Minibinder variants against UPF0237 protein MM_0082

The target was UPF0237 protein MM_0082 from Methanosarcina mazei.

Target sequence: MTSSRFIITVIGSDRVGIVARITTVMASYNVNIVDISQTIMQGIFTMIMLAEAPKENFDLAAFQQAMDAEGKSLGVEVKVQHEDAFRFMHRI

Starting binder sequence: SDEVKVETILKILERIADFFVKIARKGPKEEEDKVVKRYTGEFKDMIELAAKFLRRITGGDEELARELKAGGKRIRKELKRRLREVFAAQ

In silico complex, binder last:
């Protein structure tokens, strides 16, 4: 059984607390960070993560909604995408 | 200036491409075409996210958004080559 993995990207104007608030939502859903890259260039903050969800009882839709809501509250763009999203997109 | 914003965001997209190459290199062994399709597809979505952000900070400047997308497409094409090189080095 393979774990579900997804890519989380945050881009926006740099401000205090972006990392803390985004990672707090991830922790509340038991989402683990596998790898992370963060940079700030000319006041533009970006963070991209490879993340891993629990194999069981993980509500991806609720997680995506929570991450999007936190991004809106922070004024940043947040994208959560399942690593196999393109395979799932073919089934729509 | 707004041109500096486009240049800065393109450099950020390059760093995102670097991250995709890194996780592809470290990831479990999979078929090359599957990995290439996955991350070039995800990068296309990142170009759109970056363009959305650029529009917000430039007051909806569509010419700059098109410039960003064109640059992003060039980076995506290079990402495709870089991902295939990960598998050629095996």
């Amino acid at each position: 059984m393979t774990s579900s993995r997804f890519i989380i990207t945050v881009i926006g104007s740099d401000r205090v607390g972006i990392v803390a608030r985004i990672t707090t939502v991830m922790a509340s859903y038991n989402v683990n960070i596998v790898d992370i890259s963060q940079t700030i260039m000319q006041g533009i903050f970006t963070m991209i993560m490879l993340a891993e969800a629990p194999k069981e009882n993980f509500d991806l839709a609720a997680f995506q909604q929570a991450m999007d809501a936190e991004g809106k509250s922070l004024g940043v763009e947040v994208k959560v995408q399942h690593e196999d999203a393109f395979r799932f997109m073919h089934r729509i | 200036s707004d041109e500096v914003k486009v240049e800065t965001i393109l450099k950020i997209l390059e760093r995102i491409a670097d991250f995709f190459v890194k996780i592809a290199r470290k990831g479990p062994k999979e078929e090359e075409d599957k990995v290439v399709k996955r991350y070039t597809g995800e990068f296309k979505d990142m170009i759109e996210l970056a363009a959305k952000f650029l529009r917000r900070i430039t007051g909806g400047d569509e010419e700059l958004a098109r410039e960003l997308k064109a640059g992003g497409k060039r980076i995506r094409k290079e990402l495709k080559r870089r991902l295939r090189e990960v598998f050629a080095a095996q």

All structures and all gains or losses in binding were computed predictions, and none was checked by experiment.

The first mutant carried F53M, in the binder's second helix, where Phe53 lay against target Ile11, Gly12 and Ile44. It scored below the starting design, and its complex could not be modelled reliably. A flat ring probably covers this patch better than a flexible methionine does.

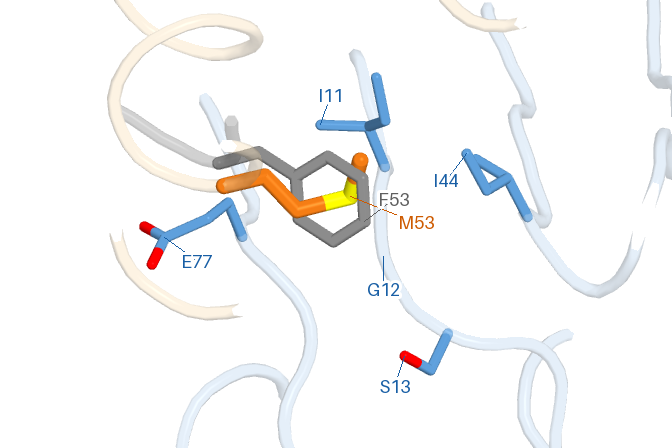
F53M beside target Ile11, Gly12 and Ile44, with the old side chain gray, the new one orange and target residues blue. Here and below, any dashes link polar atoms that lie close in one sampled model; the discussion ignores those that don't recur across predictions.

K26Q, in the first helix, replaced a lysine that formed a salt bridge with target Asp35. Predicted binding was weaker than for the start. No dependable binding geometry emerged, but glutamine is uncharged, so loss of the ion pair is a plausible cause.

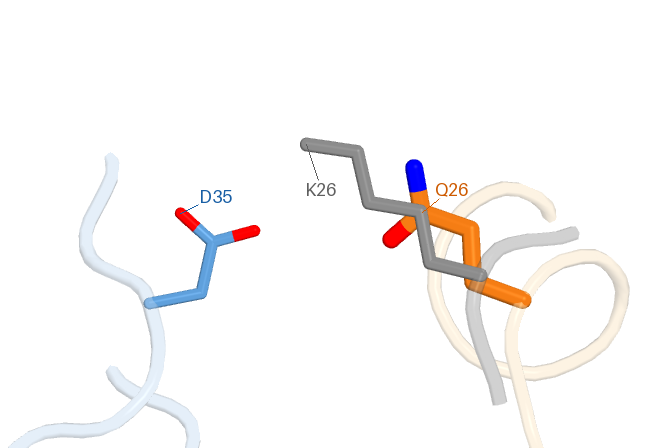
K26Q next to target Asp35.

R15K and I23L came together in the first helix, where Arg15 touched target Met41 and Ile23 touched target Leu50. This mutant scored far above the start and became the current lead. Lys15 reached target Thr39 as well as Met41, while Leu23 stayed on target Leu50. Elsewhere, binder Glu30 paired with target Arg87 and binder Lys34 met target Phe86, although binder Arg38 came near the like charge of Arg87. A better fit of the helix may explain the gain, which cannot be assigned to either edit alone.

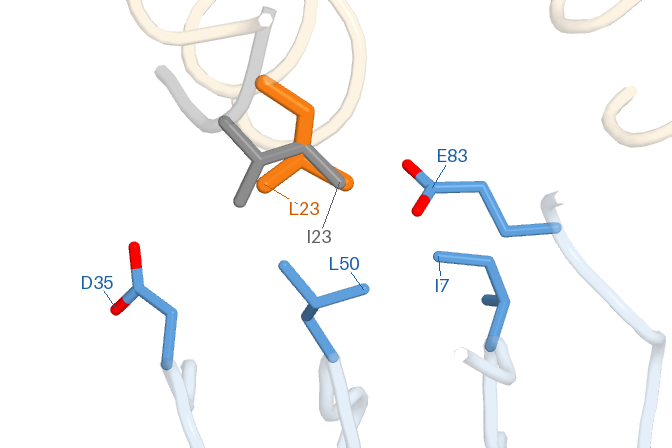
I23L among target Ile7, Asp35, Leu50 and Glu83.

F19Y and F20L changed neighboring rings in the first helix. Phe19 lay across target Asp35, Ile36, Ser37, Ile48 and Met49, and Phe20 rested on target Ile7 and Ile48. The mutant was expected to be a far weaker binder than the current lead, and it could not be placed on the target with confidence. The added hydroxyl may have been hard to bury, or leucine may have covered too little of the target's strands.

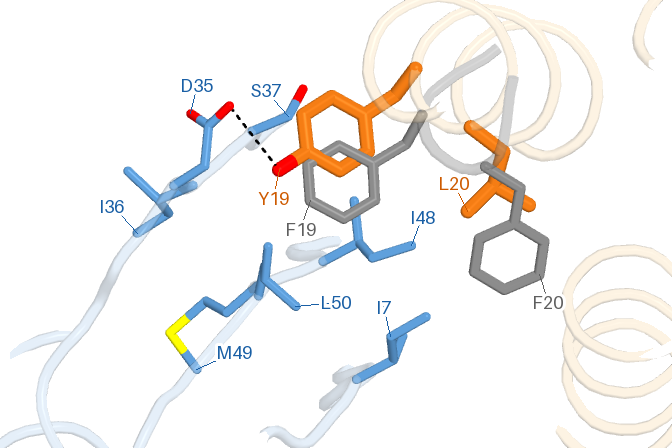
F19Y and F20L over target Ile7, Asp35, Ile36, Ser37, Ile48 and Met49.

In the second helix, K34E altered a lysine touching target Phe86, and L49I a leucine touching target Thr9, Glu77 and Lys79. The pair scored slightly below the current lead. Glu34 formed a salt bridge with target Arg87 as binder Glu30 lost its own. Ile49 no longer reached target Thr9, and binder Asp45 lost its hydrogen bond to target Gln81. One ion pair seems merely to have replaced another while contact with the strands thinned.

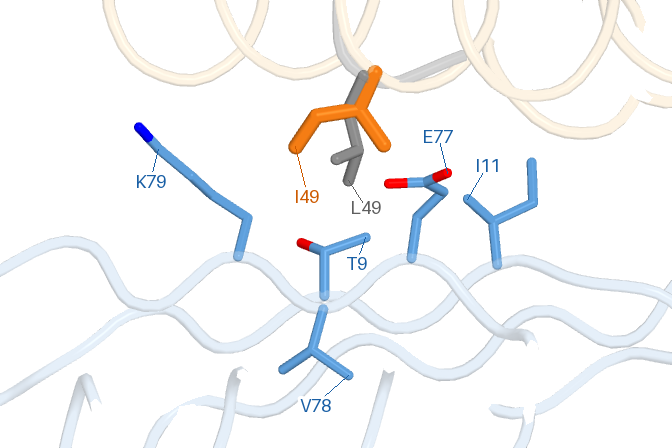
L49I facing target Thr9, Ile11, Glu77, Val78 and Lys79.

I9L changed a residue early in the first helix that leaned on target Ile44. Predicted binding was stronger, and the edit joined the current lead. Leu9 kept the same partner, so its own contacts do not explain the gain, though leucine generally suits a helix better than isoleucine. Farther off, binder Leu23 and Tyr39 reached target Ile7, and binder Arg38 hydrogen-bonded to the backbone of target Asp84, while the bridge from binder Glu30 to target Arg87 disappeared.

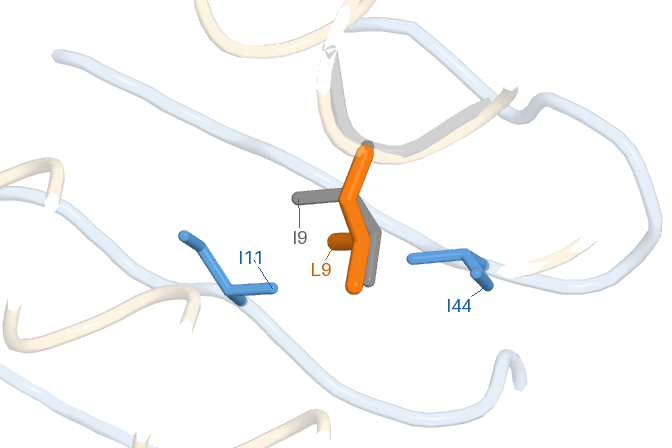
I9L near target Ile11 and Ile44.

The next mutant combined I12H and L23I in the first helix. Ile12 had touched target Ile44 and Thr46, and Leu23 target Ile7 and Leu50. Predicted binding was essentially unchanged, and neither edit was kept. His12 spread over more of the target, hydrogen-bonding to its Thr46 and to the backbone of its Met41 and Ile44, while Ile23 traded target Ile7 for Asp35. The cost of burying a polar ring may have cancelled the new bonds, or the two edits may have offset each other.

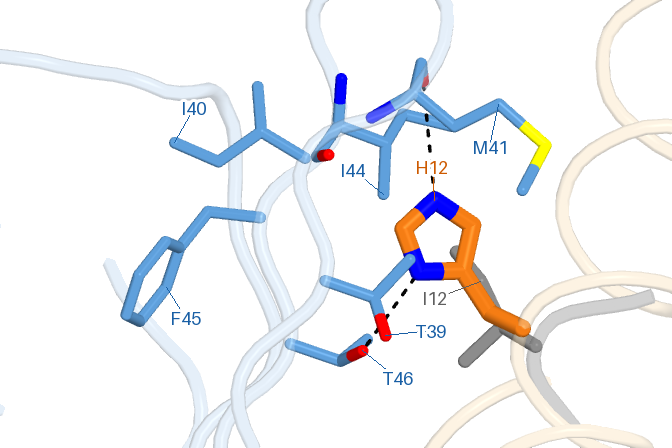
I12H among target Thr39, Ile40, Met41, Ile44, Phe45 and Thr46.

A50I and K52R lay in the second helix, where Ala50 only grazed target Ile11 and Lys52 both rested on target Glu77 and formed a salt bridge with it. The result scored below the current lead. Ile50 made fuller contact with target Ile11, and Arg52 kept the bridge without the packing. In the first helix, Thr8 lost target Ile44, and Phe20 and Leu23 lost target Ile7, suggesting that the added bulk shifted how the binder sat.

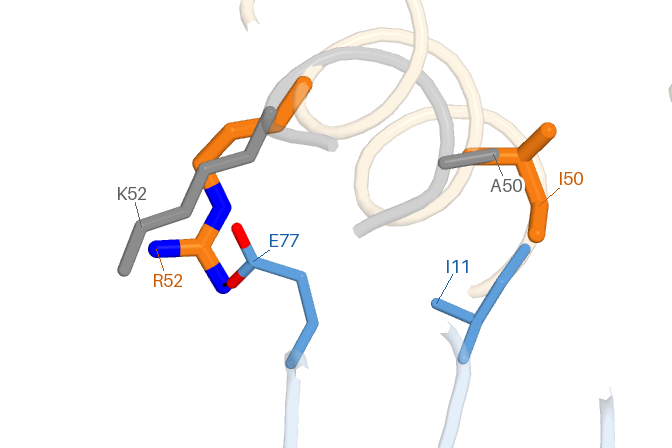
A50I and K52R with target Ile11 and Glu77.

D45K and F53Y also changed the second helix. Asp45 touched target Lys79 and hydrogen-bonded to target Gln81, while Phe53 covered target Ile11, Gly12, Ile44 and Glu77. Predicted binding was far weaker, with no trustworthy model of the complex. A lysine near target Lys79 could be repelled, and a tyrosine hydroxyl could fit the largely nonpolar patch poorly. Either or both may have been responsible.

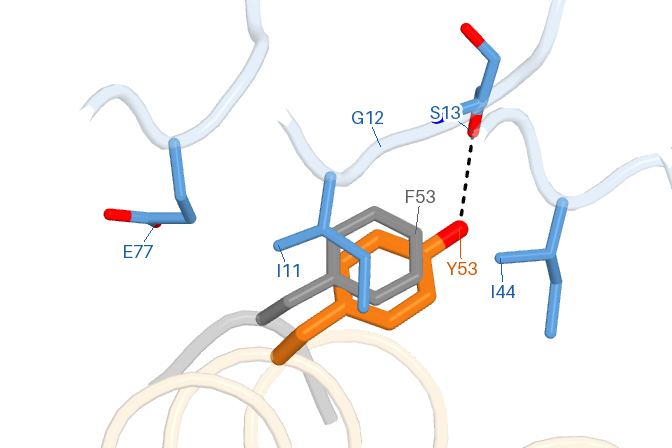
F53Y beside target Ile11, Gly12, Ser13, Ile44 and Glu77.

I16M replaced a first-helix contact with target Ile48, and D45S replaced the aspartate beside target Lys79 and Gln81. This mutant scored about level with the current lead and was not carried forward. Met16 extended to target Thr9 and Ile11 while retaining Ile48, but Ser45 hardly reached target Gln81. Wider nonpolar packing may have balanced the lost hydrogen bond.

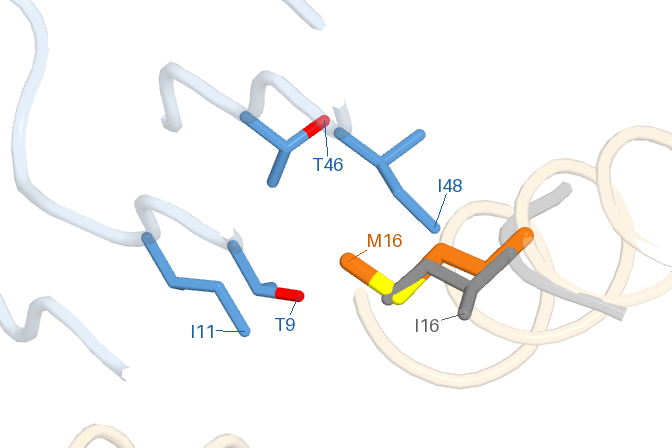
I16M over target Thr9, Ile11, Thr46 and Ile48.

F19I and L49I put an isoleucine in each helix. Phe19 spanned target Asp35 to Ser37, Ile48 and Met49, and Leu49 now touched target Thr9, Ile11, Glu77 and Lys79. The mutant scored far below the current lead and gave no reliable bound structure. Since an earlier mutant containing L49I had slipped only slightly, loss of the Phe19 ring is the likelier cause, although that edit was never tested alone.

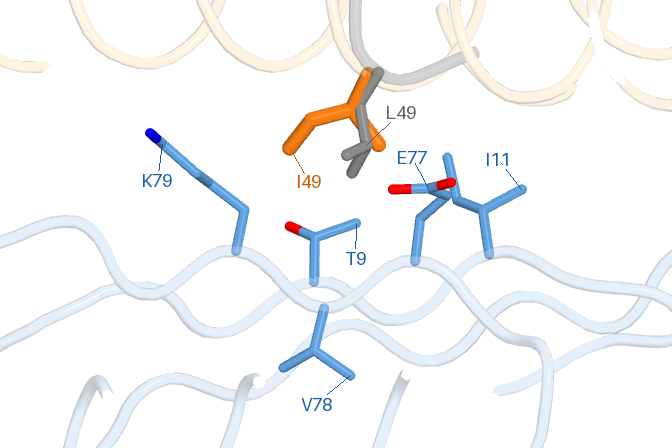
L49I beside target Thr9, Ile11, Glu77, Val78 and Lys79.

K34E was then tried by itself, at a point when Lys34 rested on target Phe88. Predicted binding stayed about the same, so the lysine remained. Glu34 touched target Phe86, and binder Arg38 exchanged its bond to target Asp84 for a backbone hydrogen bond and a salt bridge with target Glu83. This position appears to tolerate either charge, which hints that L49I caused the earlier slight drop, albeit in a different background.

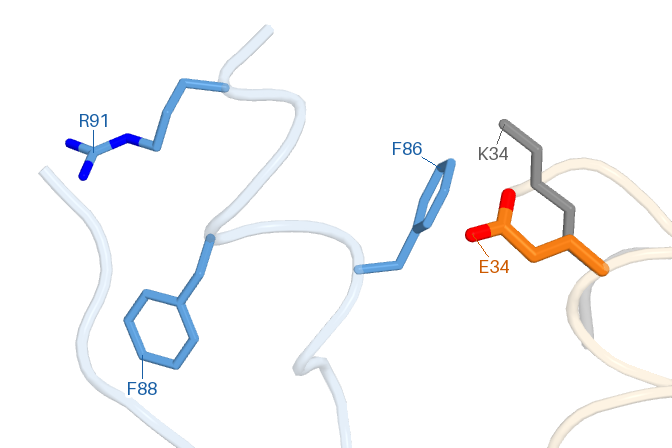
K34E near target Phe86, Phe88 and Arg91.

R38N and R56K replaced two second-helix arginines. Arg38 touched target Glu83 and hydrogen-bonded to the backbone of target Asp84, while Arg56 bonded to the backbone of target Gly75 and formed a salt bridge with target Glu77. This mutant was expected to be a weaker binder. Asn38 only brushed target Asp84, and Lys56 kept the backbone bond but lost the bridge. Arginine's broad charged group probably serves two partners at position 56 more easily than lysine can, though the edit at 38 may also have contributed.

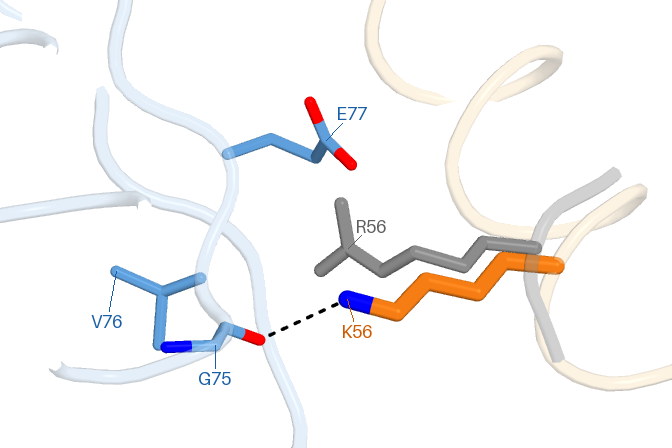
R56K next to target Gly75, Val76 and Glu77.

R38S removed the same arginine from target Glu83 and Asp84, together with M46I, at a second-helix methionine touching target Thr9 and Lys79. The pair scored slightly above the current lead, and both edits were kept. Ser38 had no consistent partner, and Ile46 retained only target Thr9. Binder Ile16 gained target Thr46 and binder Leu49 gained target Val78, but binder Leu23 and Tyr39 lost target Ile7. These mixed changes do not clearly explain the small gain.

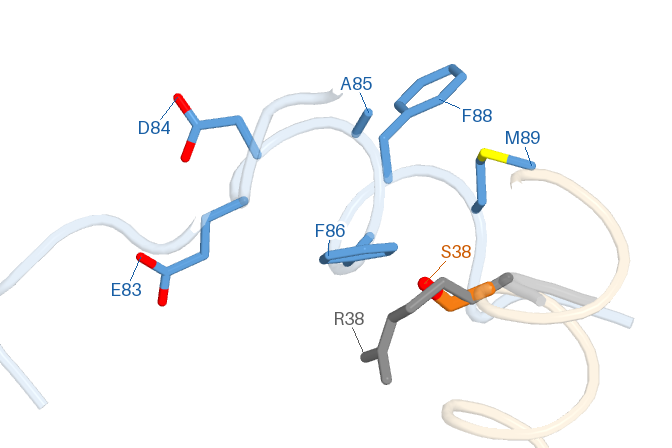
R38S near target Glu83, Asp84, Ala85, Phe86, Phe88 and Met89.

I57V shortened a residue late in the second helix that made only glancing contact with target Ser13. There was no appreciable change in predicted binding, and the isoleucine stayed. Val57 was similarly marginal, so the missing methyl group probably mattered little at this edge of the interface.

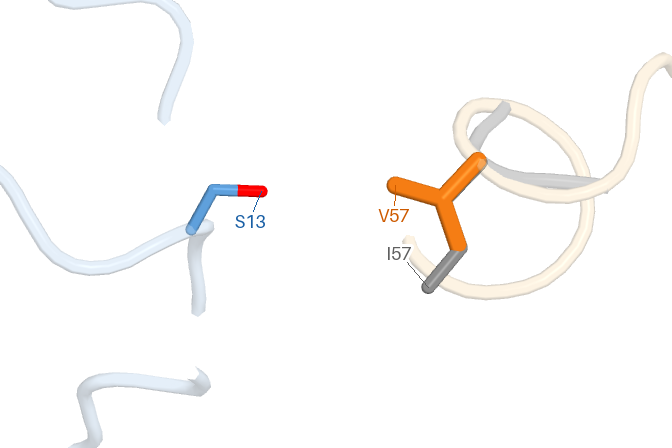
I57V beside target Ser13.

G27K added a side chain in the loop between the binder's first two helices, where glycine had no lasting contact with the target. Predicted binding was stronger, making this mutant the current lead. Lys27 formed a salt bridge with target Glu83. Binder Lys34, Lys37 and Glu42 also gained contacts with target Asp84, Phe86 and Glu83, respectively, while binder Leu49 lost target Ile11. The new positive charge likely helped secure the target's acidic loop.

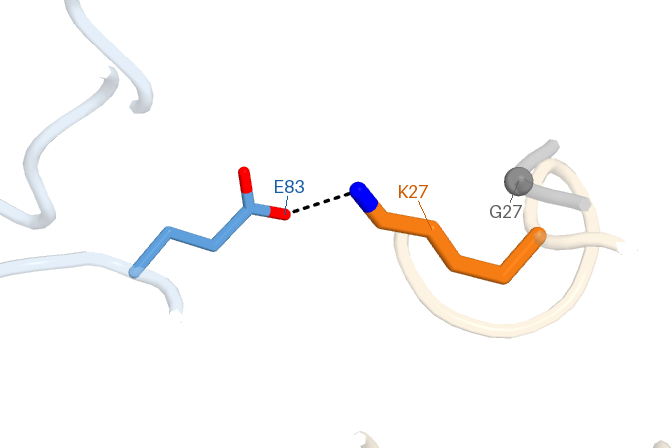
G27K next to target Glu83.

That mutant was the best design overall. It carried I9L, R15K, I23L, G27K, R38S and M46I, scored far above the start, and had a confidently modelled interface.

Final binder sequence: SDEVKVETLLKILEKIADFFVKLARKKPKEEEDKVVKSYTGEFKDIIELAAKFLRRITGGDEELARELKAGGKRIRKELKRRLREVFAAQ

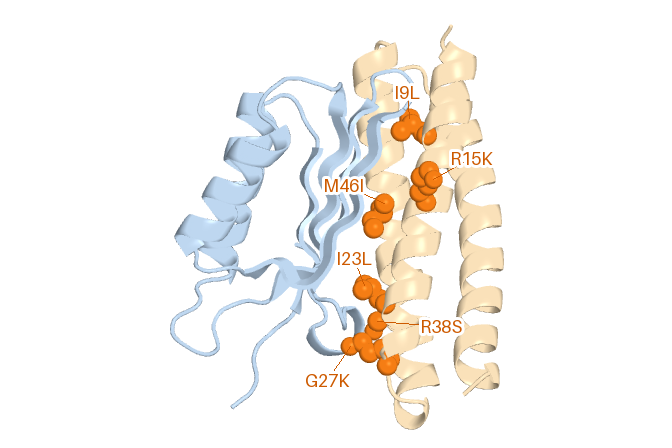
The final complex, with the target pale blue, the binder pale orange and side chains that differ from the start as orange spheres.

The predictions favored a binder that covers the target's exposed strands with nonpolar side chains from two helices. Binder Phe19 and Phe20 sat around target Ile48, and binder Phe53 covered target Ile11, Gly12 and Ile44. Every mutant that altered one of these rings scored lower, although only Phe53 was changed alone. Around them, the favored binder residues were leucine at 9, probably leucine at 49, and the combination of Lys15 and Leu23. Positions 12, 16 and 46 accepted alternatives within paired edits, while 34 and 57 each tolerated a single edit.

At the rim, the predictions favored positive side chains facing the target's acids: binder Lys22 and Lys26 for target Asp35, binder Lys27 for target Glu83, and binder Lys52 and Arg56 for target Glu77. A small serine sufficed at binder position 38 and hydrogen-bonded to target Asp84 in the final model. The results argued against replacing the interface phenylalanines, even with tyrosine, and against giving up the salt bridges to target Asp35 and Glu77. With less certainty, because the edits came in pairs, they also argued against extra bulk at binder positions 50 and 52 and a positive charge at 45, next to target Lys79.